User: The target is FabZ, a 3-hydroxyacyl-[acyl-carrier-protein] dehydratase from Burkholderiales.

Target sequence: MNEPAVHLTRRVAHDHPAFAGHFPGQPLWPGVLLLAEVMEALQAAPALAARLGERPTLAQAKFLAPVGPGDTLVVLLYDEPRGLRFELRRGEVLAASGLLLPEAAA

Starting minibinder: GVTIQELMRILEQLVPELDEPQPLSGYEIIIEEKDGKPVIRLELIAENPSEEMNEIREEVAERMQEILEEMLQ

Here is the predicted structure of the unmutated complex.
């Protein structure tokens, strides 16, 4: 079992502007913001960021569970031989995961 | 390959289709290569997806591919 290169906790604000109109009665953080959290968290691991390059590519991403107002989001980044594996967790629930590959991989 | 930035821009244009009215309660985006070009594949993470869910999957995947191709040229 490997240790993550990055382990961050982020609080999703109750009044985050992404919830306006998305969706009335069922506020959800869109998947694009989950990916943005991954890229922001990568700044905490400069050696991994340098290996990936400015424009890493995606191998795959899963979006498994919704993230809503007041949730605490755990961002885990793993430095693996192929690239960066990421997980986004809401408590014990895996909300998103995926694999980014270094820019020069292609 | 599809960069994370390109995927994020694609997802921004498809937020309603992916999240409302939750016909895709779980999904996976897979980047493949065919004839040297990137191809986006969309899979449902549902045990028995309905015909309606599969139709939405196909439409969204096609739209993702169209947006990608516009961005590359």

Expert: All structures and binding outcomes here are computed, not measured.

User: Binder L7, in the first helix, touches target L35 and L58. How should L7I rank against the start?

Expert: Above it in predicted binding, so this becomes the working design. I7 keeps only the L58 contact, which leaves the gain unexplained.

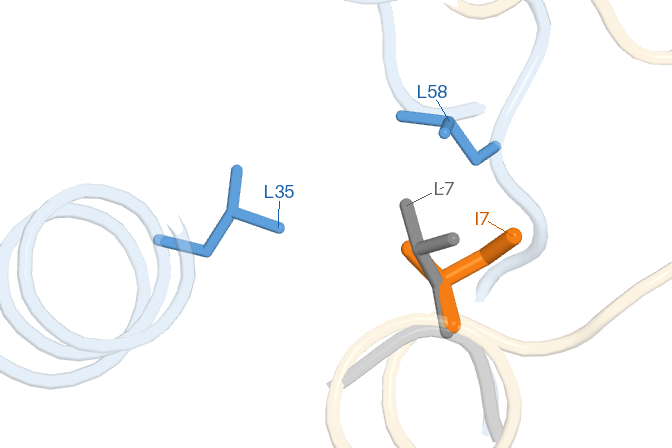
L7I beside target L35 and L58, with the old side chain gray, the new orange and the target blue. In every panel, a dashed line is a polar contact in that particular model; the text goes by what most predictions agree on, which may be fewer bonds.

User: Helix residue L11 rests on target V32. Tell me if L11E compromises binding.

Expert: Yes, severely, the prediction says. E11 touches target G31 and V32 and hydrogen-bonds to the V32 backbone. In this design, that may not repay the cost of partly burying a charge.

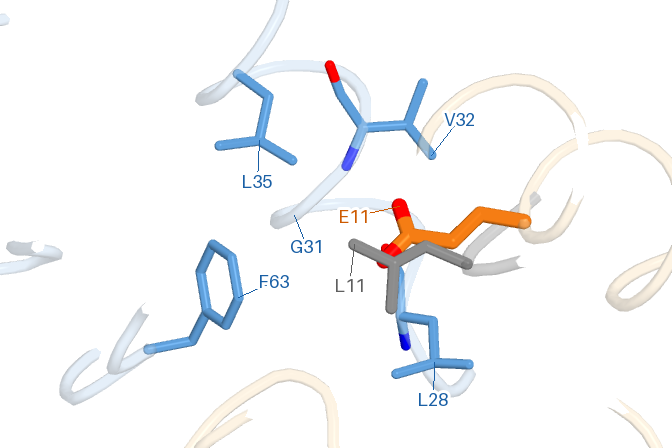
L11E near target G31, V32 and F63.

User: In the helix, M8 contacts target V32, L35 and A36, and P21 meets target Q26. Is M8Y with P21D expected to enhance or reduce affinity?

Expert: It is expected to reduce it. Y8 retains only V32, and D21 has no stable partner. Flexible methionine may fit this hydrophobic patch better, though either mutation could be responsible.

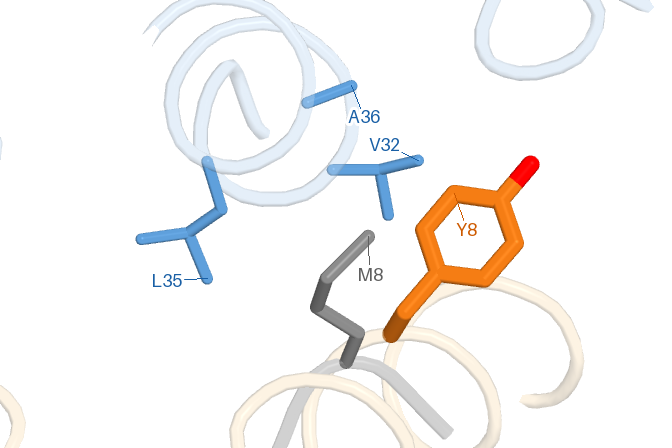
M8Y beside target V32, L35 and A36.

User: In the first strand, I29 and I31 form backbone hydrogen bonds with target A61 and A59, and I31 touches target L58. True or false: I29M with I31W would outperform the working design.

Expert: False, it is predicted to underperform badly. M29 adds target F63, while W31 contacts L58 and A59 but trades the A59 bond for one to the L58 backbone. The large ring may disturb strand pairing.

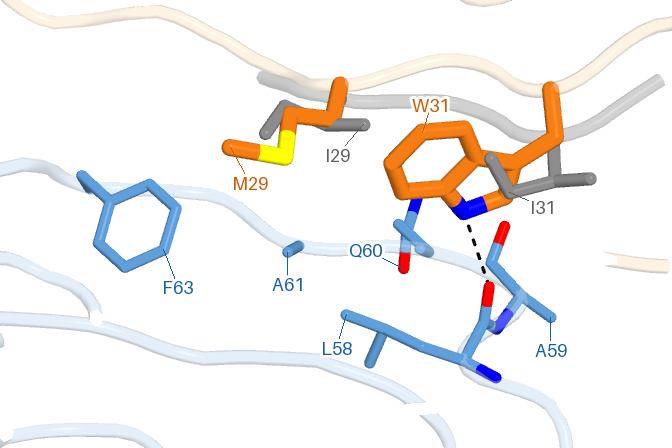
I31W and I29M along target L58, A59, A61 and F63.

User: Helix residue Q5 hydrogen-bonds to the backbone of target E54, and I31 leans on target L58. What do Q5E and I31V do to the strength of the complex?

Expert: Nothing notable is predicted, so neither is kept. E5 loses its bond, while V31 preserves isoleucine's contacts. The E54 bond looks dispensable.

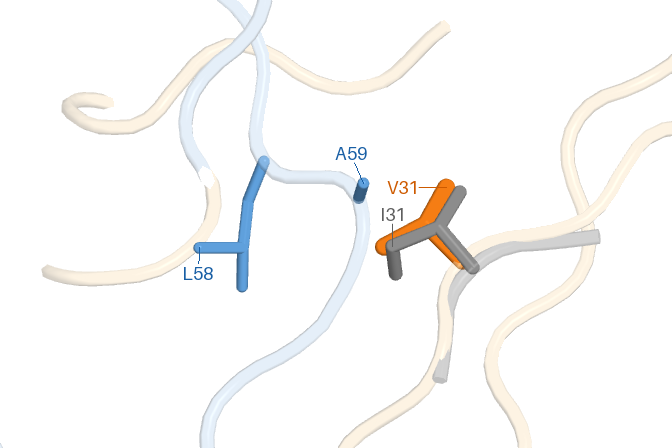
I31V beside target L58 and A59.

User: Strand residue E28 lies against target K62. Where should E28T rank?

Expert: Below the working design in predicted binding. T28 touches target Q60 and K62, but binder V15 and I45 lose target P30 and K62, respectively. A negative charge probably suits the neighboring lysine.

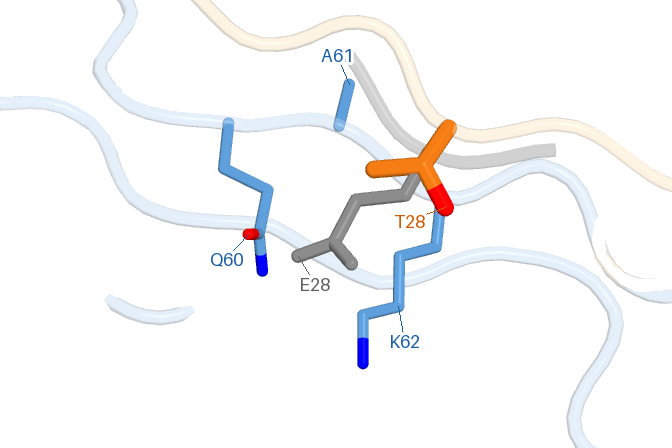
E28T beside target Q60 and K62.

User: Helix residue D19 touches target P30, and strand residue Y27 contacts target F63 and pairs with its backbone. Do D19K and Y27R compromise binding?

Expert: Yes, predicted binding falls sharply. The binder cannot be placed reliably, so there are no contacts to explain why.

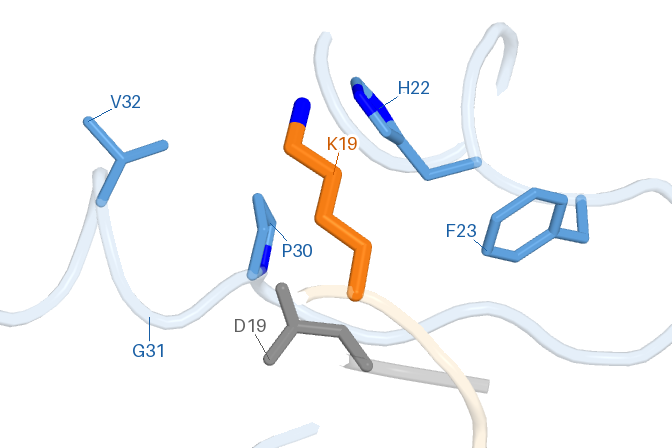
D19K, overlaid on the earlier pose, near target H22, F23 and P30.

User: Loop residue T3 touches target R55, and helix residue V15 meets target H22 and P30. Should T3W with V15L enhance or reduce affinity?

Expert: A large reduction is expected. No trustworthy arrangement of the complex emerges, so crowding by the larger side chains is only a guess.

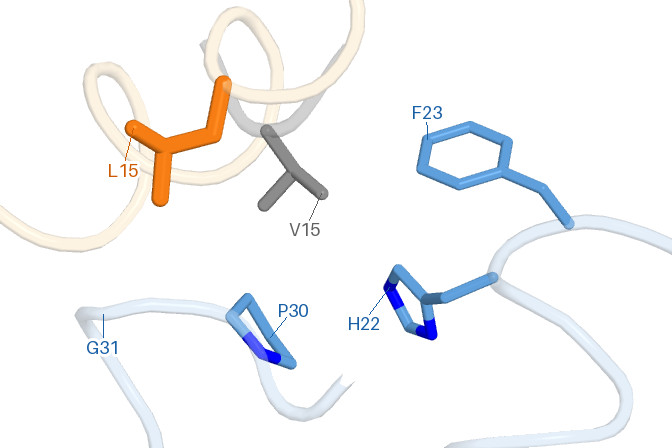
V15L, overlaid on the earlier pose, near target H22 and P30.

User: Helix residue I4 nestles among target L35, M39, P56 and L100, while E28 meets target K62. True or false: I4F with E28Q would beat the working design.

Expert: False, it is predicted to underperform. F4 shifts its packing from P56 to target L58, and Q28 adds a hydrogen bond to target Q60. Losing the charge may hurt, as with E28T, but the ring could too.

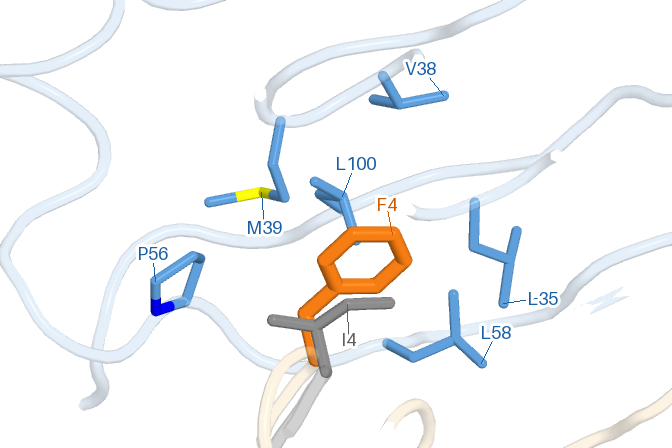
I4F among target L35, M39, P56, L58 and L100.

User: Helix residue E20 grazes target F23, and I31 contacts target L58 and A59. What do E20D and I31F do to the complex?

Expert: They greatly weaken it, as modelled. D20 makes no lasting contact, and F31 touches L58 and A59 but loses the backbone bond. Again, an aromatic residue here seems to disrupt pairing.

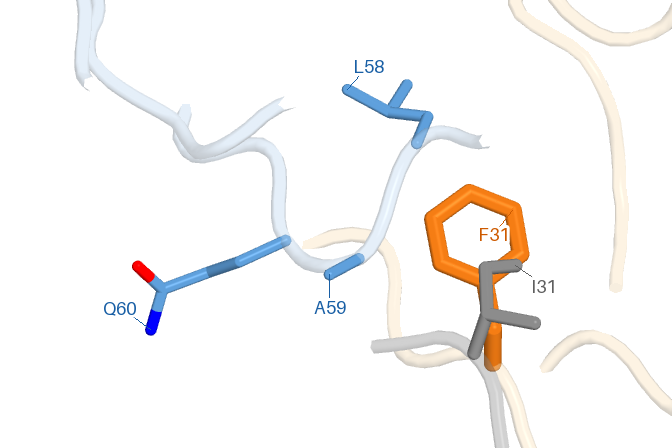
I31F beside target L58 and A59.

User: L11 rests on target V32, and I31 on target L58. How should L11M with I31G rank?

Expert: Above the working design in predicted binding, and both carry forward. M11 reaches target G31, V32, L35 and F63, while binder G31 gives up L58 but stays bonded to target A59. Methionine's broader packing may help, though the two effects are not separated.

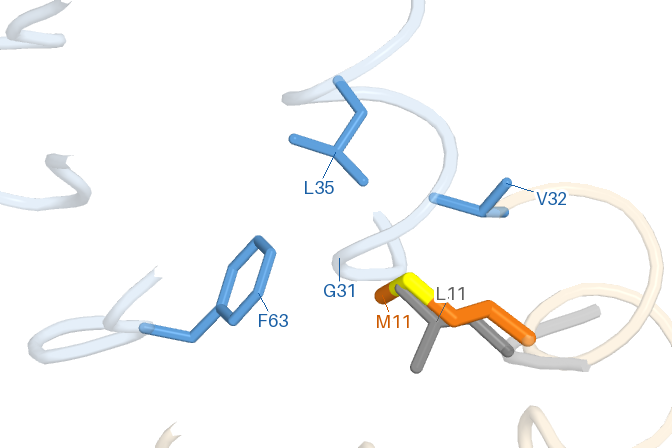
L11M among target G31, V32, L35 and F63.

User: M11 now covers that patch, and V15 touches target P30. Tell me if M11E with V15A compromises binding.

Expert: No, predicted binding is intact, though neither is adopted. E11 loses only target L35, A15 brushes target H22 and F23, and binder D19 gains a hydrogen bond to H22. Given the earlier L11E result, glutamate's cost apparently depends on its surroundings.

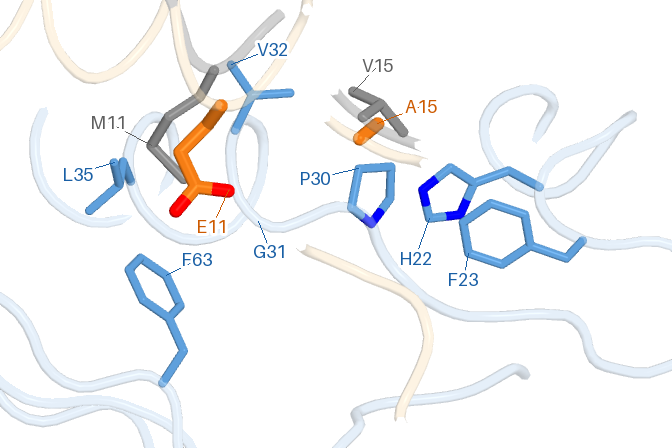
M11E and V15A near target H22, P30, V32 and F63.

User: Late in the helix, P21 touches target F23 and Q26, while P23 has no regular partner. Is P21L with P23W expected to enhance or reduce affinity?

Expert: It is expected to enhance it, and both join the working design. L21 makes no steady contact, but W23 spans target F23, Q26, L28 and P66, and binder Q22 bonds to the backbone of target F63. Either the added packing or removing prolines from the helix could help.

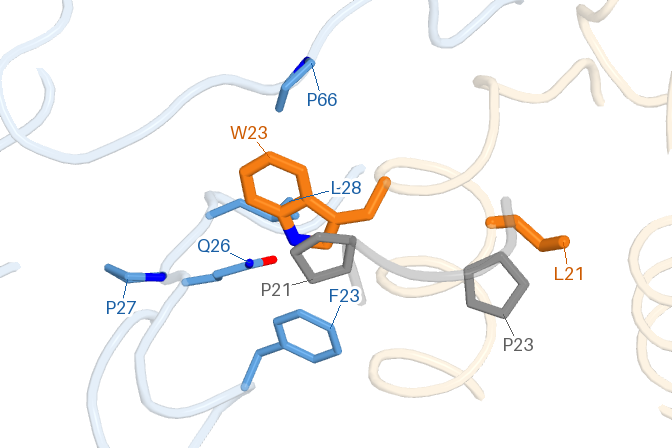
P23W and P21L near target F23, Q26, L28 and P66, with the old binder overlaid on the new pose.

User: D19 now touches target F23 and L28, and E28 still meets target K62. True or false: D19W with E28I would outperform the working design.

Expert: False, it is predicted to fall short. W19 spreads over target L28 and F63 through P66, and I28 keeps K62, but binder M11, V15 and Q22 each lose a contact. A displaced helix or the missing charge at 28 may be responsible.

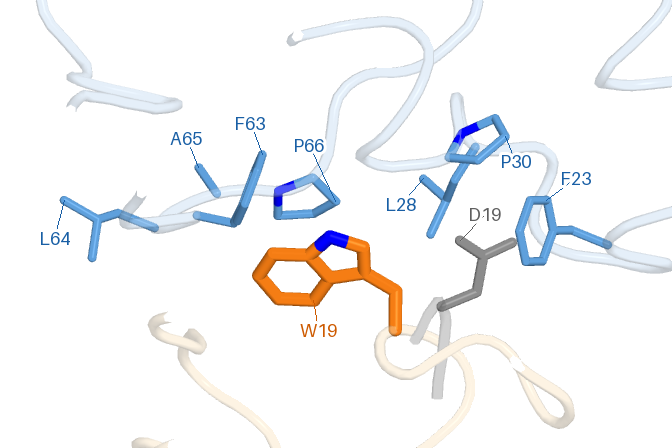
D19W near target L28, F63, L64 and P66.

User: I29 pairs with the backbone of target A61. What does I29L do to the strength of the complex?

Expert: Nothing notable in the prediction, so I29 stays. Leucine keeps the same backbone bond, which probably explains the tie.

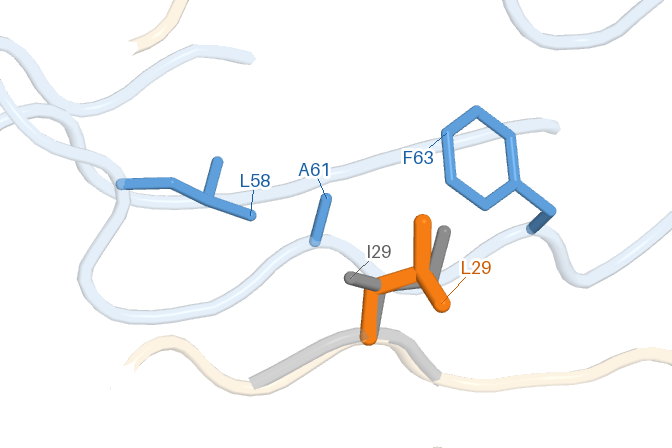
I29L beside target A61 and F63.

User: I7 touches target L58, and loop residue I45 meets target K62 and L64. Where should I7V with I45L rank?

Expert: Level in predicted binding, leaving the working design unchanged. V7 keeps L58, and L45 keeps only L64. Both sites seem to tolerate similar aliphatic residues.

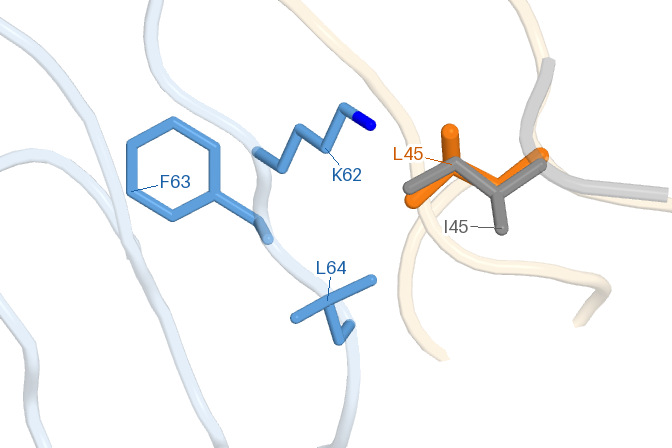
I45L beside target K62 and L64.

User: E28 contacts target K62, and strand residue I30 skims target A59 and Q60. Do E28D and I30F compromise binding?

Expert: No, computed binding is about the same, and neither is kept. D28 forms a salt bridge with K62 and a hydrogen bond with Q60, while F30 rests on Q60. This fits a preference for an acid at 28.

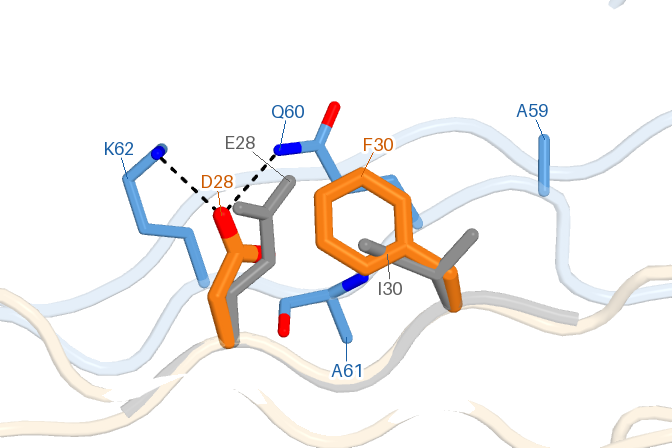
E28D and I30F along target A59, Q60 and K62.

User: W23 covers target F23, Q26, L28 and P66. Is W23V expected to enhance or reduce affinity?

Expert: It is expected to do neither, so W23 stays. V23 only brushes Q26 and L28, suggesting that the earlier gain owes more to replacing proline than to tryptophan's packing.

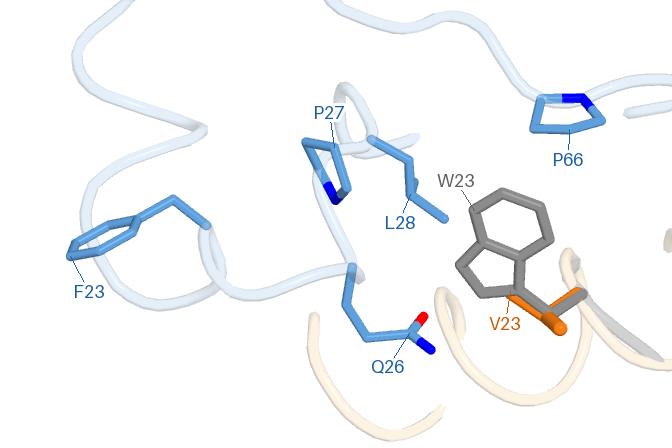
W23V near target F23, Q26, L28 and P66.

User: W23 has those same partners, and I29 pairs with target A61. True or false: W23S with I29P would outperform the working design.

Expert: False, it is predicted to underperform. S23 has no stable contact, and binder D19 and Q22 lose target L28. P29 stays bonded to A61 and adds target F63, but proline lacks a backbone NH and may strain the strand. Either mutation could contribute.

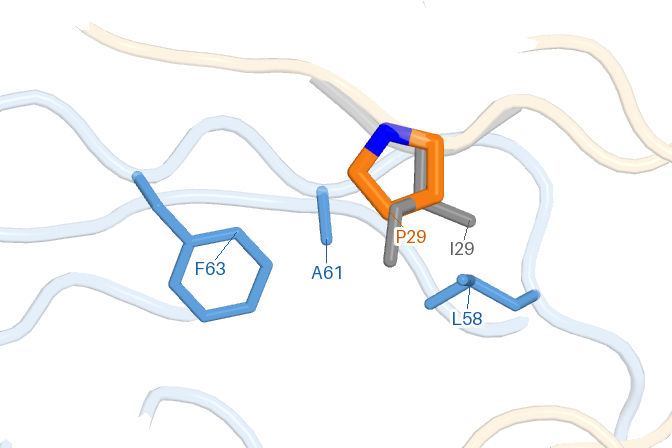
I29P beside target A61 and F63.

User: Which design is best overall?

Expert: The one carrying L7I, L11M, P21L, P23W and I31G, which is predicted to bind far better than the start.

Its sequence: GVTIQEIMRIMEQLVPELDELQWLSGYEIIGEEKDGKPVIRLELIAENPSEEMNEIREEVAERMQEILEEMLQ

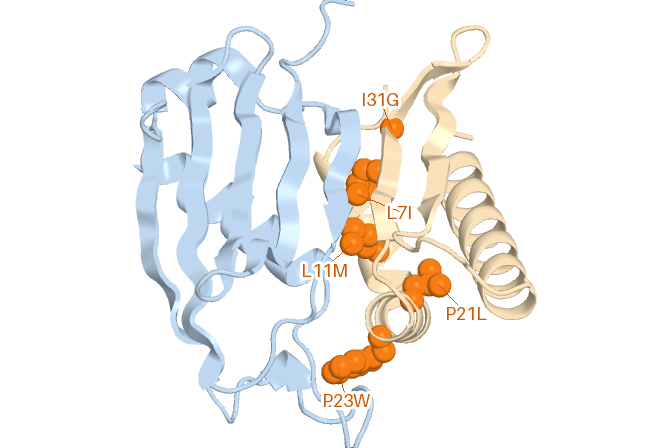
The final complex, with the target pale blue, the binder pale orange and the mutated side chains as orange spheres.

User: What does this target want from a binder?

Expert: The predictions favor a strand whose positions 27, 29 and 31 pair with the backbone of target F63, A61 and A59, with an acid at 28 beside target K62 and a small or aliphatic residue at 31. Alongside it, they favor a helix with aliphatic residues at 4 and 7 and methionines at 8 and 11, covering target V32, L35, M39 and L58. The helix's far end fares better with its two prolines replaced, and either tryptophan or valine serves at 23.

They disfavor aromatics at 31, losing the acid at 28 and, in some surroundings, glutamate at 11. On evidence from paired mutations only, they also caution against aromatics at 4, 8 or 19, proline at 29, added bulk at 3 and 15, and positive charges at 19 and 27.